Designing a minibinder against F(420)H(2) dehydrogenase subunit O

The starting design was a 93-residue minibinder that laid its strands and loops against F(420)H(2) dehydrogenase subunit O from Methanosarcina mazei.

Target sequence: MTDCDLCGKGIPTVIPVRTYPPLLRFAYPEGVWKGLCETCLDSAQKTYLEVNRNHTSCRRGKCSLCGSKTGVFSVELQIPDFSKGIVRKDVDVCYRCLKLVDEAYIRYKREQIEQDHEQGRIHGHEHVHPH

Starting binder: EIELIIENFKKESKDLKVSVTNIFPAKESGPENGYLVVFNLINSKGLEAELSVIYDKKKGEFEDIDVEEYKVLKKNYPEVAEKALKELKKRIQ

Structure prediction before any mutation:
Amino acid sequence: MTDCDLCGKGIPTVIPVRTYPPLLRFAYPEGVWKGLCETCLDSAQKTYLEVNRNHTSCRRGKCSLCGSKTGVFSVELQIPDFSKGIVRKDVDVCYRCLKLVDEAYIRYKREQIEQDHEQGRIHGHEHVHPH
Amino acid sequence: EIELIIENFKKESKDLKVSVTNIFPAKESGPENGYLVVFNLINSKGLEAELSVIYDKKKGEFEDIDVEEYKVLKKNYPEVAEKALKELKKRIQ
Repeated sequence: MTDCDLCGKGIPTVIPVRTYPPLLRFAYPEGVWKGLCETCLDSAQKTYLEVNRNHTSCRRGKCSLCGSKTGVFSVELQIPDFSKGIVRKDVDVCYRCLKLVDEAYIRYKREQIEQDHEQGRIHGHEHVHPH
Repeated sequence: EIELIIENFKKESKDLKVSVTNIFPAKESGPENGYLVVFNLINSKGLEAELSVIYDKKKGEFEDIDVEEYKVLKKNYPEVAEKALKELKKRIQ
């Protein structure tokens, strides 16, 4: 069991997101791995698209993923709750981490499509085998 | 601690290329507004990194308190920070 780095829920498998302070990336290309559940990955990716489309205003804060004190955007999480169904919670994420989430989201969705295609599970998609 | 990180950064970041890729509005407490400026940094090995820093319109300068990485960049590579400021000023007026 691994905890999601945004909502804190324990799940069997998280989707990896590699984060960096920018200067440390040049010196430490390994970065710092974070893990997100699919729901939080989706929520953060949606926020990234909205920020780019709308030029959303940021505010000063601390990023929940990389810890940087910079401009952050509010990500609305949808957290399952046994008594209430879904609880909404806002967390702060910086633009760089939102972009890294989008990259991880695209990679994850591509891998899911390729895996389902090879296993005959996918509906309505046809792809050439990647290699 | 921080000194070791700076030494390693200098080894890997000798010929940085800097561009501004995005600018977003930034709200402040009080009546003043600023911008979140997104920098793309590319080292001599082609490794890319992004840095987001708030530009304070009233002070006419980038905020140092928001990101320790920007403080390291400004201290060790002032030409990069100065170039980024010039790019920002071109984009806003």

All structures and changes in binding described here came from computation, not experiment.

On the binder's first strand, F24 sat among target V51, H55, F73 and Y95, while binder P25 and K27 formed backbone hydrogen bonds with target C58. Binder E28 and E63 made salt bridges to target R60, and binder D66 lay against target K69 and T70. The binder's first helix and third strand covered a hydrophobic patch at target L23, L24 and F26.

1. The first variant was F24→Y/K27→Y/E28→Y, changing the ring beside target Y95, a backbone partner of target C58 and a salt bridge to target R60. It scored far below the start. No reliable pose emerged, so contacts could not explain the loss.

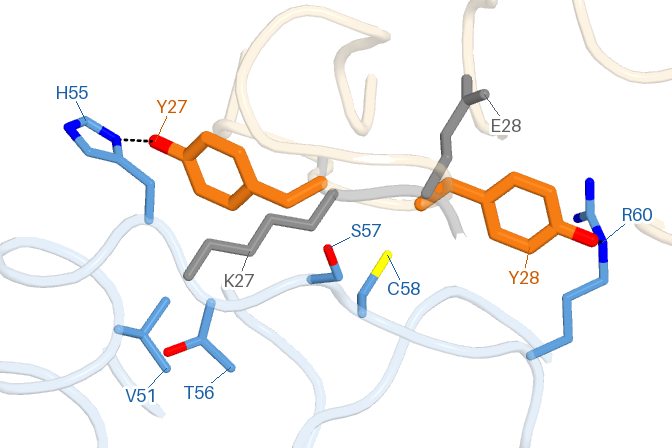
K27→Y/E28→Y near target H55, S57, C58 and R60, with old side chains gray, new ones orange and target residues blue. Here and below, any dashes link polar atoms that lie close in one sampled model; only those that persist from model to model count as bonds in the text.

2. In N22→G/D66→F, the asparagine had hydrogen-bonded to target Y95, and the aspartate to the backbone of target K69. The pair was predicted to be helpful and was kept. G22 made no lasting contact, while F66 spread across target R60, G61, K69 and T70. The ring may have covered the nonpolar parts of these residues, though neither mutation was tested alone.

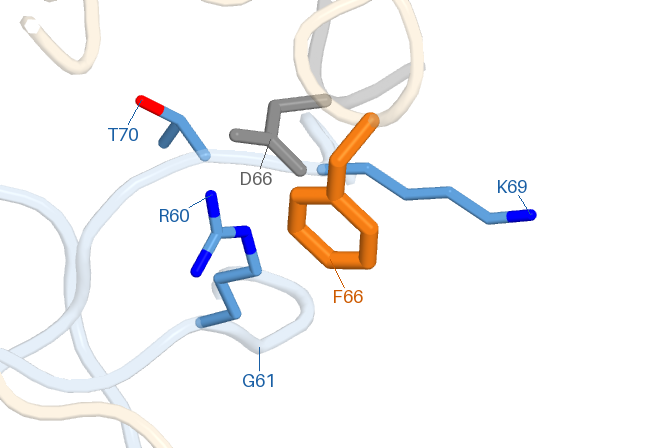
D66→F beside target R60, G61, K69 and T70.

3. Next came I5→W/I23→H/A49→M, at positions that touched target L23, grazed target H55 and met target F26, respectively. The variant scored far below the best design so far. Larger side chains may have crowded the hydrophobic patch, but the pose was too uncertain to tell.

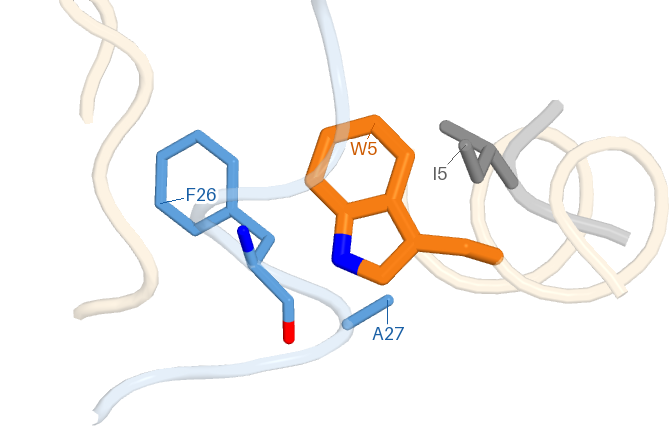
I5→W near target F26 and A27.

4. E28→F/I54→Y put rings on a loop and the third strand, where both old residues touched target R60. This was predicted to be harmful. The binder shifted, with F28 against target C58, R59, R60 and G71, and Y54 out of steady contact. The new packing apparently did not repay what was lost.

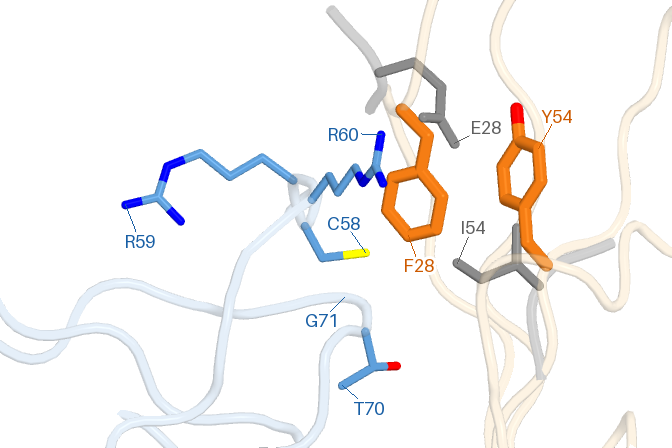
E28→F/I54→Y near target C58, R59, R60 and G71.

5. K27→E/E63→D/V67→E altered loop residues that met target C58, R60 and T70, respectively. It scored above the best design so far and replaced it. E27 kept the backbone bond, D63 kept the salt bridge, and E67 added a hydrogen bond to target T70. That bond, or extra negative charge near a basic surface, may have helped.

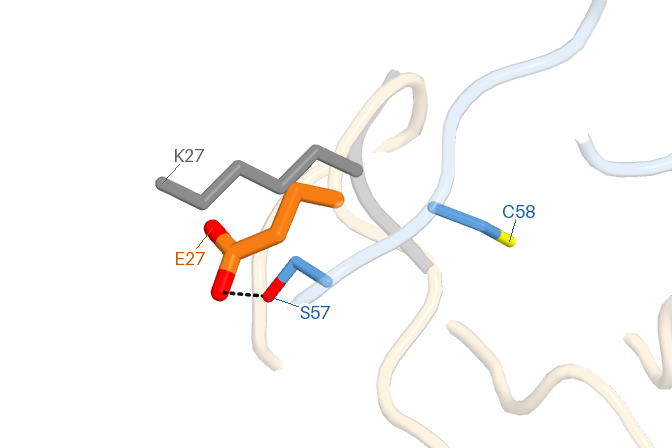
K27→E beside target S57 and C58.

6. E27→K/D63→E/F66→D restored starting residues at the backbone link to target C58, the bridge to target R60 and the ring's site beside it. The prediction was strongly harmful. The first two interactions survived, but the binder moved and D66 touched only target K69. Lost ring packing was one plausible cause.

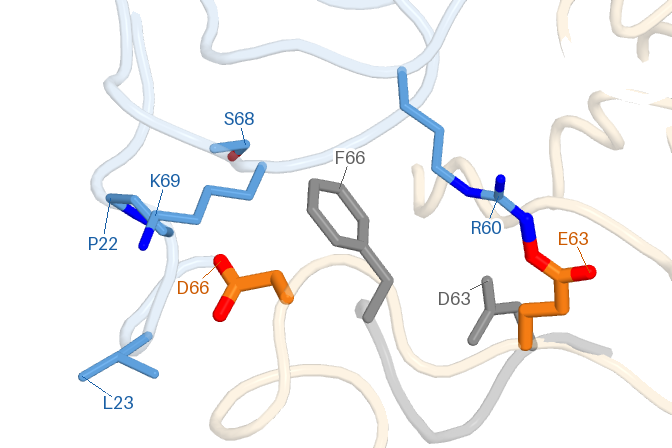
F66→D/D63→E near target R60, S68 and K69.

7. Before L47→W/E48→Q/E67→S, the leucine rested on target F26, and the glutamates hydrogen-bonded to target R25 (through the binder's backbone) and T70. The variant scored below the best design so far. W47 still met target F26, but Q48 and S67 only brushed the target, suggesting that the lost hydrogen bonds mattered.

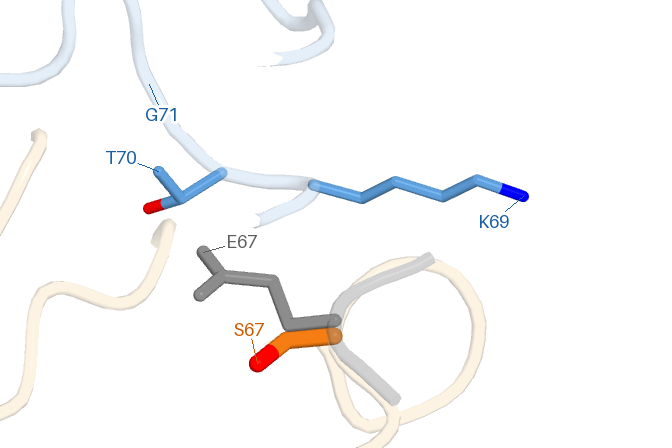
E67→S near target K69, T70 and G71.

8. V38→I/D63→W enlarged a second-strand residue against target Y95 and replaced an acid paired with target R60. Together they were predicted to be very harmful. Removing the salt bridge may have contributed, although there was no dependable pose to inspect.

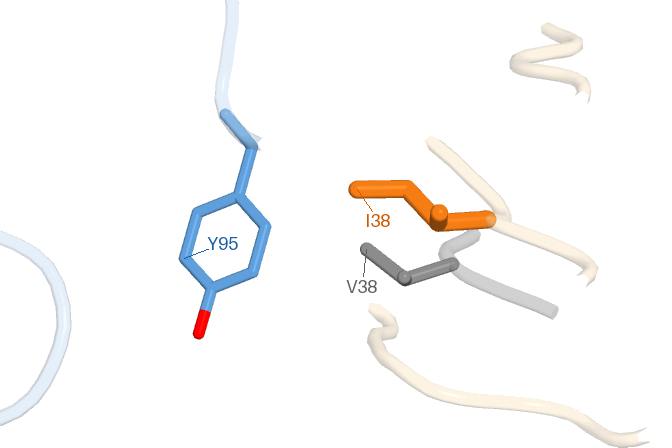
V38→I beside target Y95.

9. L16→V/E28→I/F66→N changed loop contacts with target F26, target R59 and R60, and the surface beneath the binder's F66 ring. The set was predicted to be harmless, scoring about level, and was not kept. V16 lost steady contact, I28 grazed target R60 and N66 lay against it. A new salt bridge from binder E67 to that arginine may have offset lost packing.

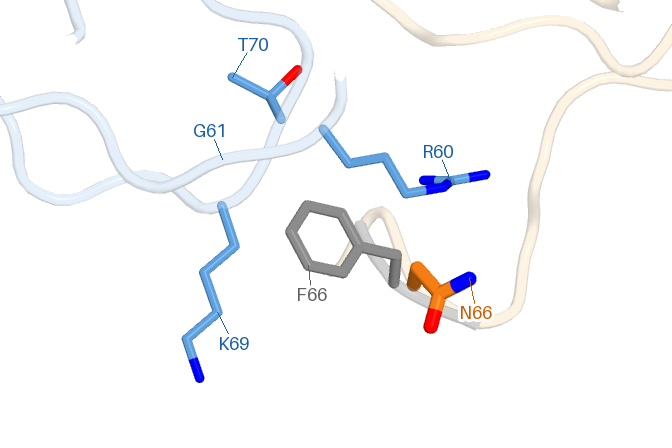
F66→N near target R60, G61, K69 and T70.

10. In E48→D/E67→Q/L73→K, the glutamates had bonded to target R25 and T70, and the second-helix leucine had skimmed target L23. The result fell below the best design so far. D48 gained a salt bridge to target R25, but Q67 moved to target P22 and K73 had no stable partner. Losing the bond to target T70 was again a possible cost.

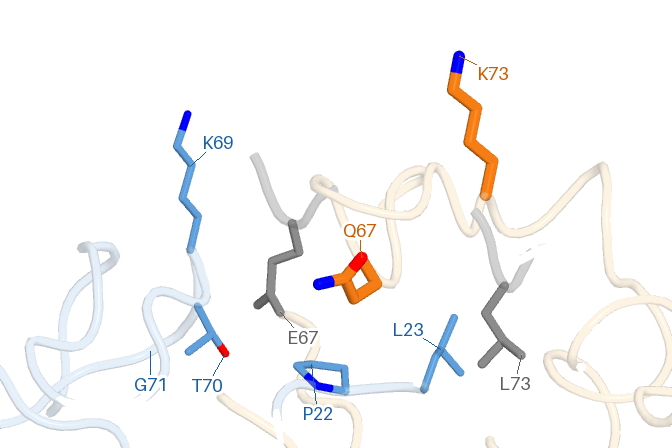
E67→Q/L73→K near target P22, L23 and T70.

11. L16→V/E28→I/N33→D revisited the contacts with target F26, R59 and R60, and changed a second-strand residue outside the interface. It scored slightly above the best design so far and was carried forward. Of the new residues, only I28 even brushed the target, so contacts did not explain the gain. Comparison with variant 9 suggested that binder F66 had only a small edge, if any, over asparagine.

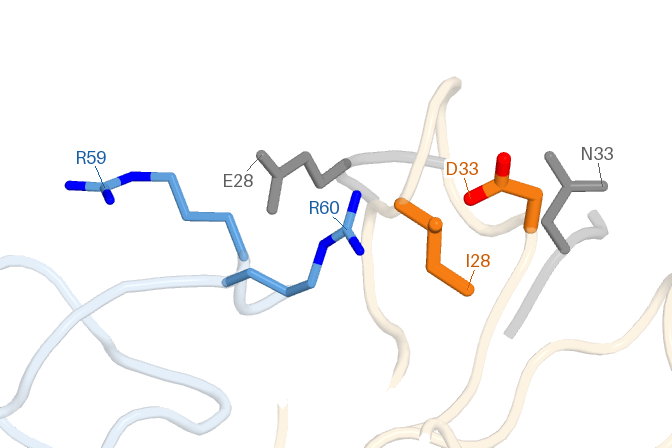
E28→I/N33→D with target R59 and R60.

12. I28→F/I54→V/F66→P changed three residues around target R60, with binder I54 also touching target G71. A large drop in score followed. In a shifted pose, F28 met target R60, V54 met target T70 and P66 lost contact. Proline may have distorted the loop, since neighbouring binder E67 also lost its hydrogen bond.

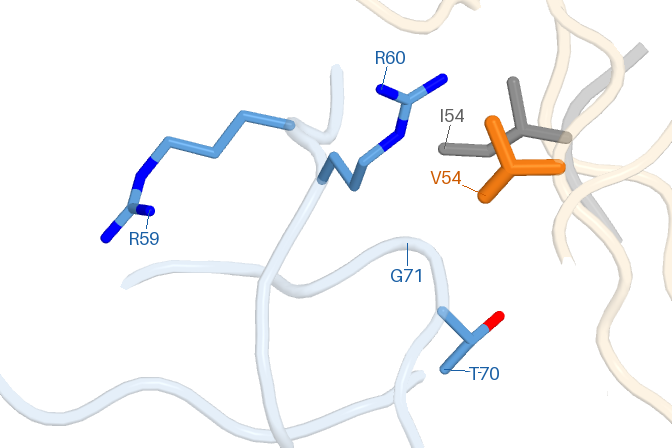
I54→V near target R59, R60, T70 and G71.

13. F24→E/N43→D/F66→D placed acids where binder F24 met target V51, H55 and Y95, binder N43 met target F26, and binder F66 covered target R60 and its surroundings. This was predicted to be very harmful. E24 hydrogen-bonded to target H55, D43 stayed on target F26 and D66 bridged to target R60. The polar bonds probably could not replace the surface buried by two rings.

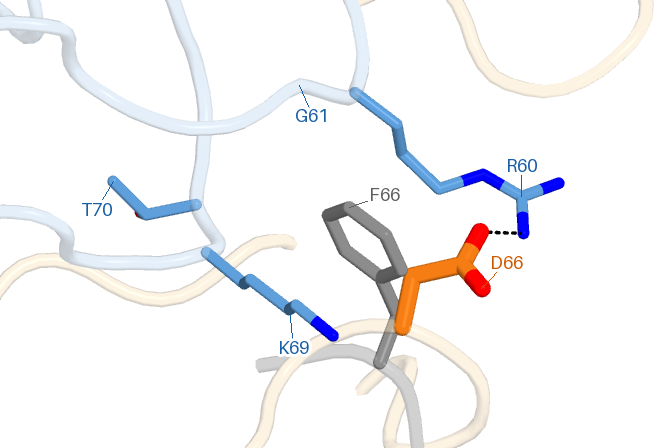
F66→D beside target R60, G61, K69 and T70.

14. L4→E/E12→D/A84→L involved first- and third-helix positions with no steady target contact. The variant was predicted to be helpful and became the best design so far. The new residues also stayed off the target, but binder I6 and A49 gained contact with target L23. Any effect was presumably indirect, perhaps through how the helices settled.

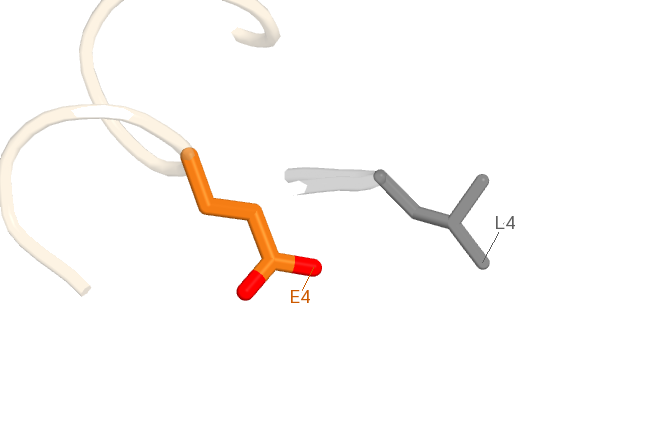
L4→E, with no target residue close enough to draw.

15. Before A26→E/V38→I/L73→Y, the alanine grazed target S57 and C58, the valine lay on target Y95, and the leucine skimmed target L23. The variant scored below the best design so far. E26 bridged to target R60, I38 stayed on target Y95 and Y73 reached target F26. Rearranged contacts along the binder's first helix may have outweighed these additions.

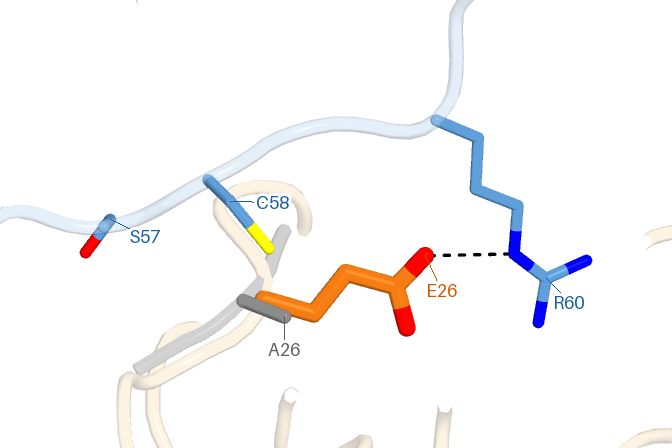
A26→E near target S57, C58 and R60.

16. K10→F/E27→K/E67→Y replaced a first-helix lysine outside the interface and the acids bonded to target C58 and T70. It was predicted to be strongly harmful. F10 found no partner, K27 kept the backbone bond, and Y67 lay on target R60 and T70 while bonding to the backbone of target G71. Losing two acids and adding a lysine there probably suited this basic region poorly.

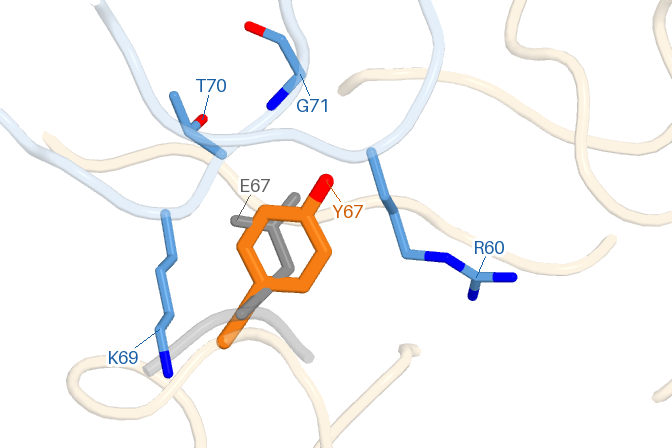
E67→Y beside target R60, K69, T70 and G71.

17. On the third strand, S52→Y/I54→N changed a light contact with target T70 and packing against target R60 and G71. The pair scored far below the best design so far. Y52 reached target Y95 and R96, N54 made only glancing contacts, and binder F24 left target V51 and H55. The tyrosine may have displaced that ring, while asparagine offered less nonpolar surface.

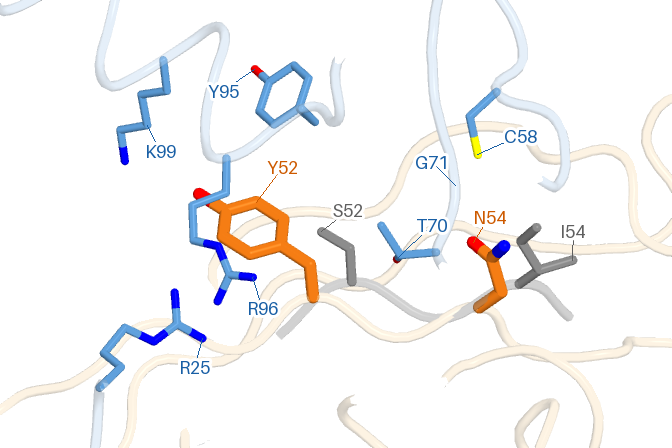
S52→Y/I54→N with target C58, G71, Y95 and R96.

18. In I28→L/F66→G/N76→D, the isoleucine had brushed target R60, the ring had covered it, and the second-helix asparagine had no steady partner. The mutations were predicted to be very harmful. The binder shifted, with L28 on target R60, D76 grazing target A27 and G66 out of contact. Glycine likely removed packing and loosened the loop.

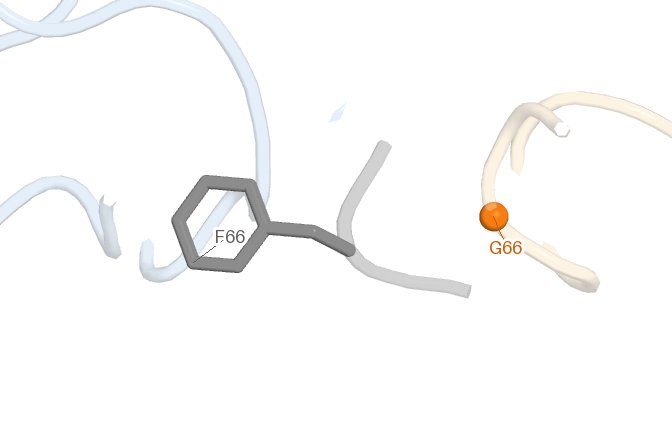
F66→G, with no target residue near enough to show.

19. P25→I/V38→L/E50→D altered strand residues that met target H55, S57 and C58, rested on target Y95, and bridged to target R96 and K99, respectively. It scored below the best design so far. The pose moved, I25 lost contact, L38 touched target Y95 and R96, and D50 bridged only to target K99. Lost backbone pairing and the acid's shorter reach were plausible causes.

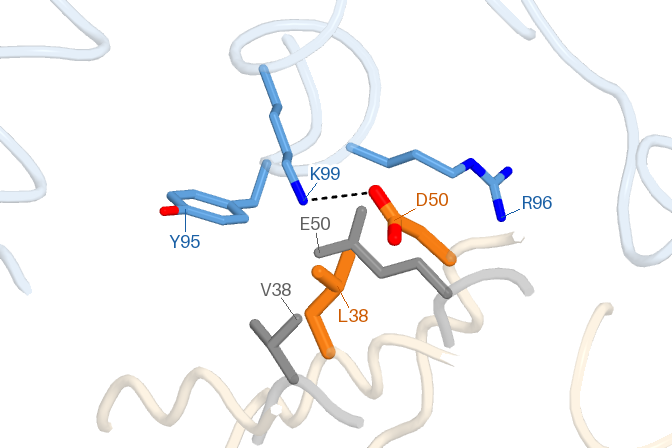
E50→D/V38→L beside target Y95, R96 and K99.

The best design overall was variant 14, which also carried the mutations of variants 2, 5 and 11. It scored far above the start, with a confidently predicted interface.

Final binder: EIEEIIENFKKDSKDVKVSVTGIFPAEISGPEDGYLVVFNLINSKGLEAELSVIYDKKKGEFDDIFEEEYKVLKKNYPEVAEKLLKELKKRIQ

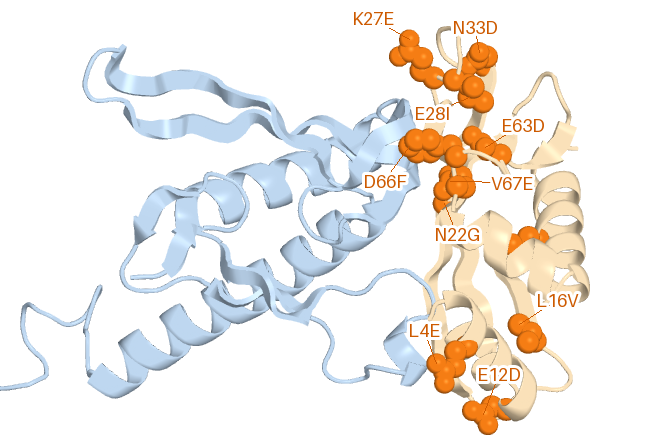
The final complex, with the target pale blue, the binder pale orange and side chains that differ from the start as orange spheres.

The predictions favored hydrophobic cover for two patches: binder I5, I6, F9, L47 and A49 over target L23, L24, F26 and A27, and binder F24, L36 and V38 against target V51, H55, F73 and Y95. Binder P25 and E27 supplied backbone pairing with target C58.

Around target R60, K69 and T70, they favored nonpolar packing flanked by acids. The binder did best with isoleucine at 54, phenylalanine at 66 (asparagine was tolerated), D63 for the salt bridge and E67 for the hydrogen bond. Binder E50 was long enough to pair with both target R96 and K99.

The predictions disfavored added bulk at the hydrophobic patches, rings at binder position 28, replacement of binder F24, I54 or E67, and glycine, proline or aspartate at binder position 66. Because mutations always came in groups, these were trends rather than isolated effects.